Mutating a minibinder against pectin acetylesterase

The starting design was a 65-residue minibinder that laid its first strand alongside a strand of a flowering-plant (Mesangiospermae) pectin acetylesterase, with its helix resting on the neighboring surface. All structures and outcomes here came from computer prediction, and none was confirmed by experiment.

The target, possibly one domain of the enzyme: MSKNISWGFPLVLCWVAAVDTNQGVEKSLDQKCVAKTEPSKCMFPQEFLKNIRTPVFLVNPAYDFWQIQHVLVPTSVDPDKSWAKCRLNIKECDAEQIKVLHGFRSSMMTAIGEFHQNKDGGMFIDSCYAHCQTVMSVTWHSLTSPRIENKTIAESVGDWYFNRKPVKLIDCPYPCNPSCYNMNFT

The starting binder: SRRRSLVIVDHWFEGDELVVGATRYDGGRRSVAVRRLPRDATPDEVFDAQREVLRDIAPEVFGPL

Predicted starting complex, target first:
Amino acid sequence: MSKNISWGFPLVLCWVAAVDTNQGVEKSLDQKCVAKTEPSKCMFPQEFLKNIRTPVFLVNPAYDFWQIQHVLVPTSVDPDKSWAKCRLNIKECDAEQIKVLHGFRSSMMTAIGEFHQNKDGGMFIDSCYAHCQTVMSVTWHSLTSPRIENKTIAESVGDWYFNRKPVKLIDCPYPCNPSCYNMNFT
Amino acid sequence: SRRRSLVIVDHWFEGDELVVGATRYDGGRRSVAVRRLPRDATPDEVFDAQREVLRDIAPEVFGPL
């Protein structure tokens, strides 16, 4: 039951937190989670993050290639290797495979739904076939960086961090964003 | 929210390793915590590493588990 797909896939969230260095030590976030819900659900980052009191900005592509390759359709659940090309290059996915990836996006949107209601939090969730886009300057804050509403991740985080405006930017389903650099492992 | 630092959580590949990291910016200072895993690490191992680097980089928020 605790590993039921209906509670969503384990999400690997790439995220940013604003931490107040003058605050005292808080209780363990795992302990806060298990007090509110079934312990098995607390292994999922999206449940863990609900209990953070510090503001969090989620930066996670809706089509995260690491989660797709290791959680959604790992080779262990693909004995016929029908996902081999699609897994490496989203342009190789057929229409039925794209439906499955859209389902993955929808599951992510559902899993973070309560976080979306957090007025102190922020989001930049693009439709790129990518992974943690905060690691490289080319995806973070360059002329070629992915954009939603003409904002890069860095600009969006800045707006949120400095309290310039609320930021909840979520892209449409793939393919919809020509600014994406979609990873190709072939 | 008067005095804040920024913590960025990510992971990436370096050769045969999956590196799970957190970077903290305190004004002009920068600190990094990492854990290194095999390239074939399981999702649970990645989540555990993430929690470990968060505890190292920002214990006042992510405290002992």

Binder residues S5, V7 and V9 formed backbone hydrogen bonds with the target's V19, A17 and W15. At one end of this pairing the binder met the target's Y161, and at the other it reached the target's W66 and the loop from H131 to V135.

The first mutant combined L6P and V7A in the binder's pairing strand. L6 had rested against the target's V16 and Y161, while V7 bonded to the target's A17 and touched its V19. The pair was computed to be strongly unfavorable, and no reliable binding arrangement emerged. Proline lacks a backbone NH and distorts strands, making it a plausible cause, although the mutations were not separated.

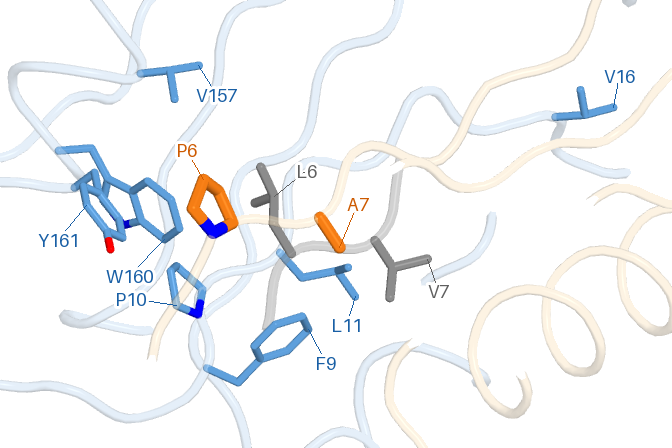
L6P and V7A near the target's V16, V157 and Y161, with old side chains in gray, new ones in orange and target residues in blue. Only one of the repeated predictions is pictured each time, with dashes for its possible hydrogen bonds; the text follows the consensus of the predictions, so the two can differ.

V7I lengthened the same valine, and E60T accompanied it in a binder loop that only brushed the target's V19, T21 and nearby residues. The computed effect was neutral, so the starting design stayed. I7 preserved the valine's contacts and T60 remained peripheral. Isoleucine, branched like valine, probably suited the strand equally well.

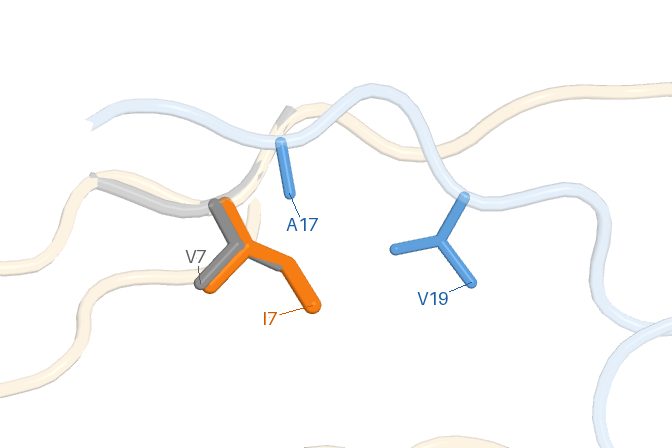
V7I beside the target's A17 and V19.

D10L replaced a binder aspartate that touched the target's C132 and V135 and hydrogen-bonded to its T134. This was computed to be highly unfavorable. The binder could no longer be placed with confidence, leaving no contacts to show whether the missing bond or leucine's own shape was responsible.

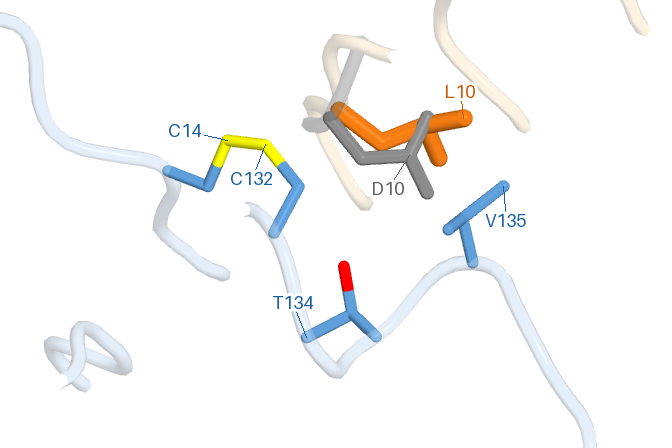
D10L with the target's C132, T134 and V135.

In the binder's helix, L54I altered a residue lying against the target's W15. It made essentially no computed difference and was not kept. I54 still met that tryptophan, while the binder's F62 lost touch with it and R4 gained a salt bridge to the target's D20. Gains and losses may have balanced.

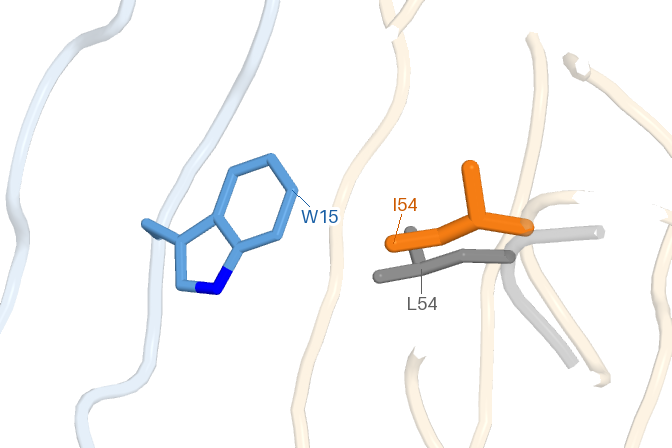
L54I next to the target's W15.

L6G removed the binder side chain that sat against the target's V16 and Y161. The mutant was computed to be very unfavorable and yielded no dependable complex. Glycine offers no hydrophobic side chain and loosens the backbone, so leucine likely both covered this patch and steadied the strand.

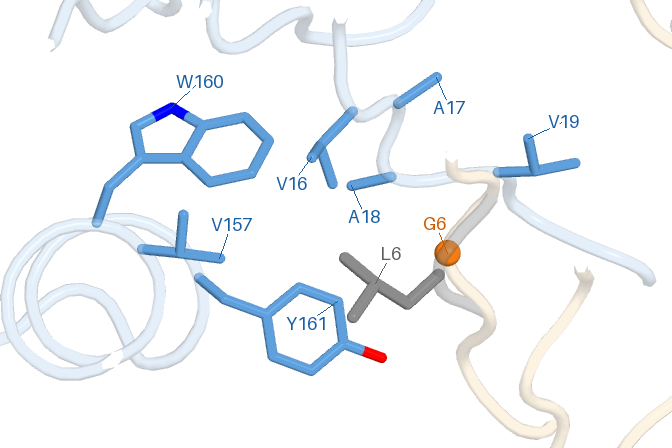
L6G, laid onto the earlier design's pose, near the target's V16, V157 and Y161.

The binder's H11 touched the target's V12, W66 and H131, hydrogen-bonding to the last. Changing it through H11L was computed to be unfavorable. The binder shifted, and L11 kept the target's W66 and H131, bonding to the latter through backbone, but lost the target's V12. A flat, polar ring seemed to fit this site better than leucine.

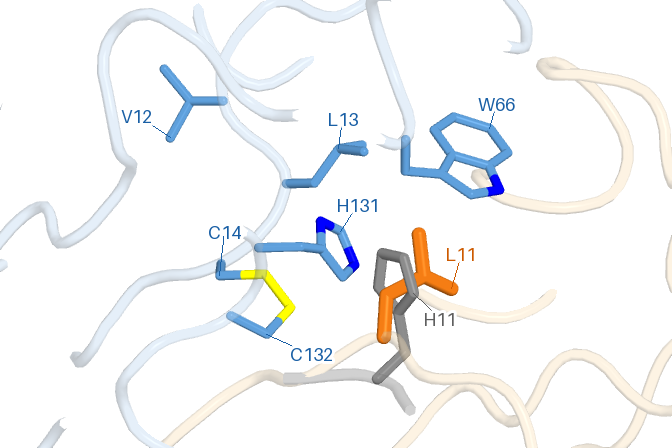
H11L among the target's V12, W66 and H131.

R4V shortened a binder arginine that lay against the target's Y161 and hydrogen-bonded to it. The computed result was unfavorable. V4 retained a bond through its own backbone, but its side chain met the target's A18 and V19 instead. Valine cannot reproduce arginine's side-chain bond to the target backbone, which probably contributed.

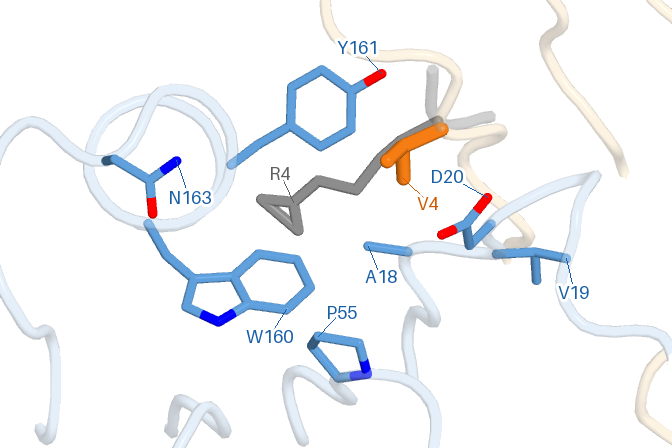
R4V with the target's A18, V19, D20 and Y161.

D44E and F47Y came together in the binder's helix, where D44 had grazed the target's M43 and F47 its V12 and M43. This mutant was computed to be favorable and became the best design so far. E44 made no lasting contact, but Y47 settled among the target's P10, M43, F44, P45 and F48 and hydrogen-bonded to the backbone of that methionine. The binder's Q50 also gained a bond to the backbone of the target's L13. The new hydroxyl may have anchored the ring, though neither mutation was tested alone.

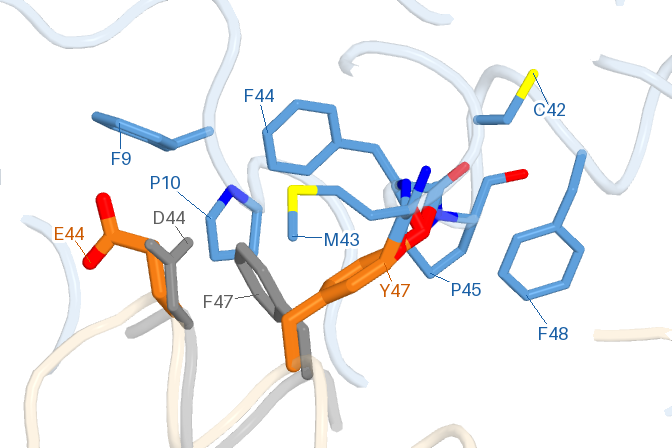
F47Y and D44E near the target's P10, M43, F44 and F48.

On that background, R51W changed a binder helix residue then touching the target's M43. It was computed to be strongly favorable and was carried forward. W51 reached the target's L29, D30, F48 and I52. This largely hydrophobic patch probably suited a broad indole ring better than a flexible, charged arginine.

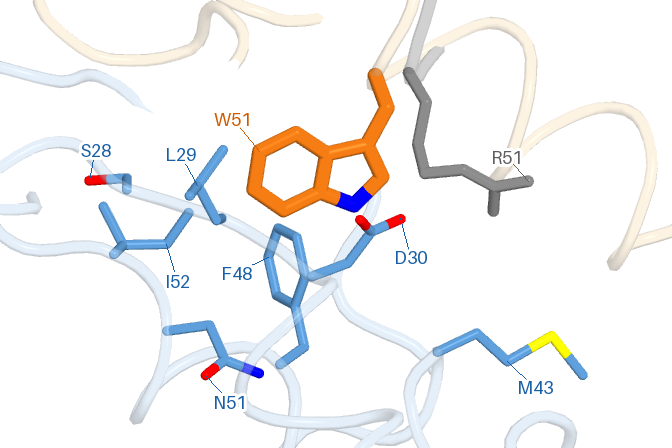
R51W with the target's L29, D30, F48 and I52.

L65F enlarged the binder's terminal residue, which had only skimmed the target's Q31. The computed effect was sharply unfavorable. F65 lay against the target's L29, while the binder's Y47 lost the target's F48. The added ring may have disturbed the helix contacts, but these modest changes did not explain so large a drop.

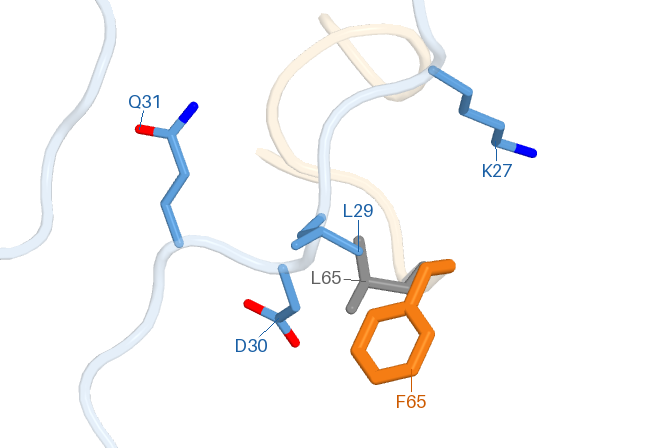
L65F beside the target's L29 and Q31.

The next mutant paired L6M with P43I. The binder's L6 had touched the target's V16, V157 and Y161, and P43, in the binder's helix, the target's W66 and V71. Together they were computed to be unfavorable. M6 lost the target's V157, I43 added its P10, and the binder's H11 parted from the target's W66. Either a looser fit at position 6 or a reshaped helix could have been responsible.

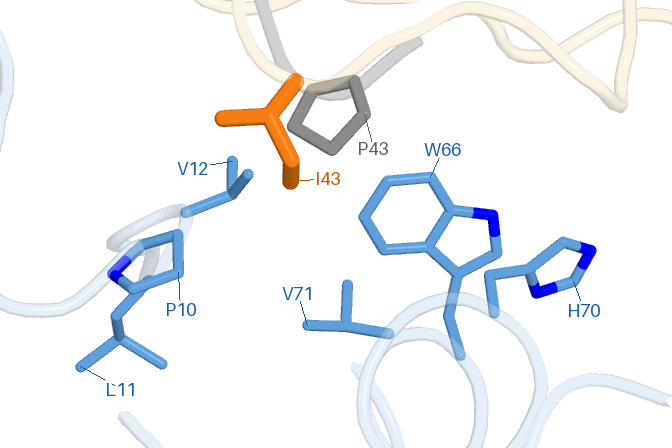
P43I near the target's P10, W66 and V71.

D10Y revisited the binder aspartate that touched the target's C132 and V135 and bonded to its T134. The mutation was computed to be favorable and joined the best design so far. Y10 kept both side-chain neighbors without the hydrogen bond, and the binder's W12 gained the target's F65 and H131. That bond was therefore dispensable, and its loss alone could not account for D10L. A flat ring perhaps fitted this target loop in a way that leucine could not.

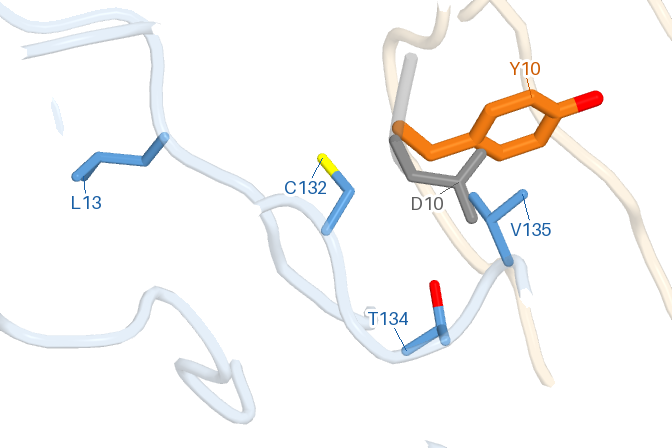
D10Y with the target's C132, T134 and V135.

S1G trimmed the binder's first residue, which had only glancing contact with the target's N22. It was computed to be neutral and was left behind. G1 hovered near the target's T21 and Q23, suggesting that this loose end contributed little.

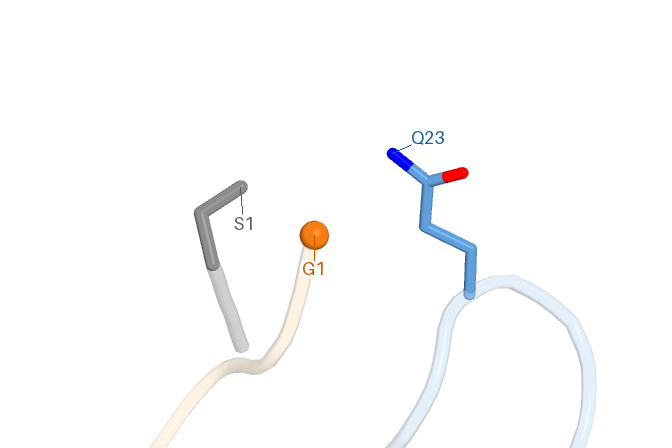
S1G near the target's Q23.

In the binder's tail, G63P replaced a glycine that lightly brushed the target's L29. The change was computed to be heavily unfavorable. P63 met the target's K27, but distant contacts vanished, including those of binder F13 with target F65 and binder P43 with target H70. The tail may have needed a backbone shape that glycine allows and proline forbids.

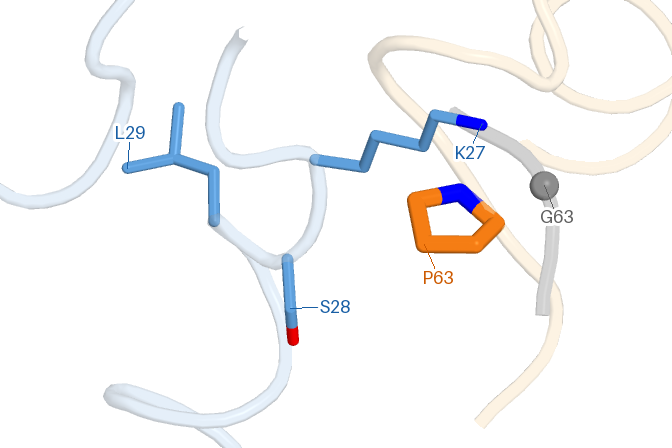
G63P alongside the target's K27, S28 and L29.

F13I and Q50S changed the binder's strand and helix together. F13 had touched the target's F65 and F185, and Q50 had bonded to the backbone of the target's L13. The combination was computed to be unfavorable. I13 met the target's W66 instead, and S50 made no consistent contact. Lost aromatic packing, serine's shorter reach or both could explain the result.

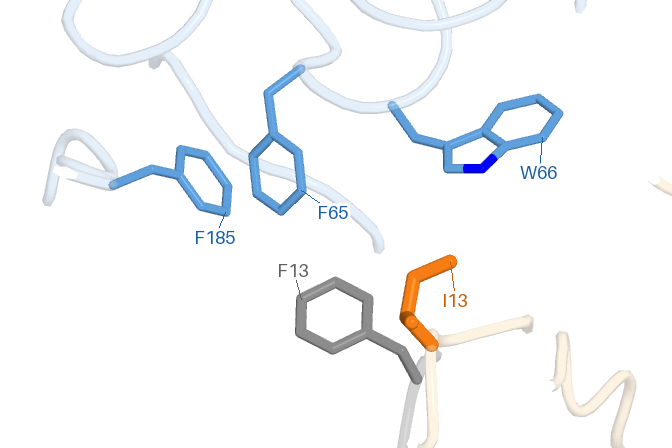
F13I with the target's F65, W66 and F185.

W51Q and F62Q exchanged two binder rings for glutamines. W51 had by then lain against the target's Q31, K32, F48 and I52, and F62 against the target's W15 and Q31. The computed outcome was unfavorable. Q51 scarcely reached the target's F48, while Q62 formed backbone bonds with the target's R53 and T54. Those bonds apparently did not repay the lost hydrophobic contact, though each mutation's share was unclear.

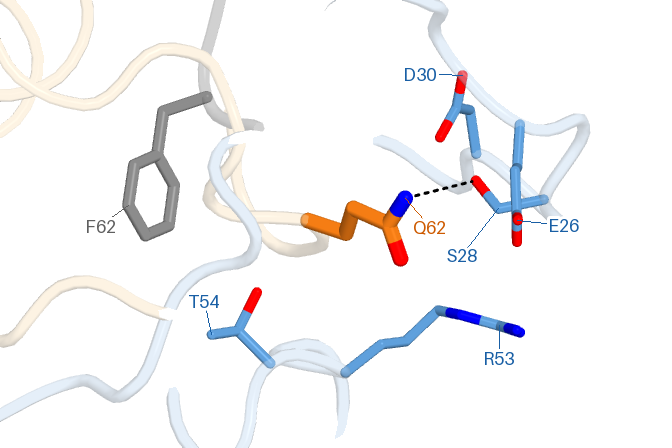
F62Q, with the old binder laid onto the new pose, near the target's D30, R53 and T54.

Q50P put proline in the binder's helix, in place of the glutamine bonded to the backbone of the target's L13. It was computed to be severely unfavorable, and no trustworthy placement of the binder remained. Proline cannot supply that side-chain bond and probably also kinked the helix.

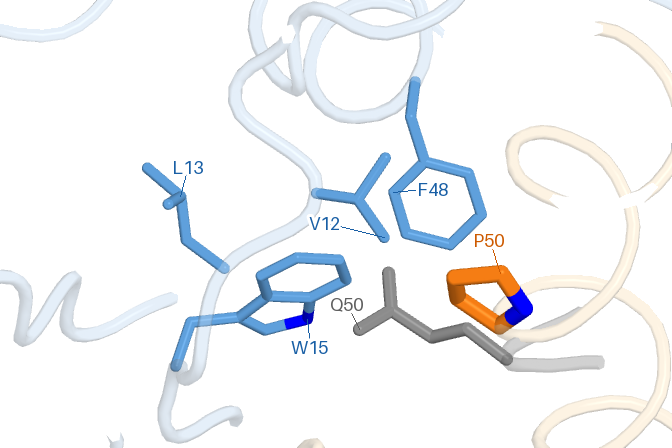
Q50P near the target's V12, L13 and W15.

The best design overall carried D10Y, D44E, F47Y and R51W. It was computed to be far more favorable than the start, with a confidently predicted interface.

Its sequence: SRRRSLVIVYHWFEGDELVVGATRYDGGRRSVAVRRLPRDATPEEVYDAQWEVLRDIAPEVFGPL

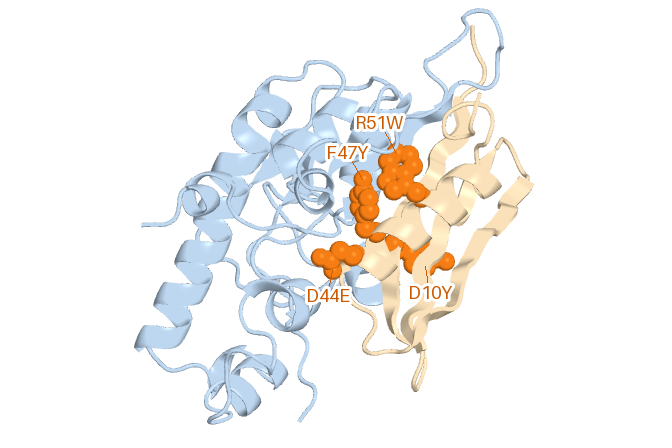
The whole final complex, with the target in pale blue, the binder in pale orange and the side chains that differ from the start as orange spheres.

For this target, the predictions favored a binder strand paired with the target's W15 to V19. Along that binder strand, they preferred arginine at 4 to bond with the target's Y161, leucine at 6 to cover its V16, and valine or isoleucine at 7. Rings at binder positions 10 to 13, notably tyrosine at 10 and histidine at 11, suited the target's F65, W66 and loop around H131. On the binder's helix, the predictions favored tryptophan at 51 against the target's F48 and I52. Tyrosine at 47 and glutamine at 50 also appeared useful, although their side-chain roles were never cleanly isolated.

The predictions disfavored proline at binder positions 50 and 63, glycine and probably proline at 6, leucine at 10 or 11, phenylalanine at 65, and trading the rings at 51 and 62 together for polar groups. Extra hydrophobicity alone was not enough: the favored designs set aromatic side chains against particular target patches while leaving the binder's strand, helix and tail intact.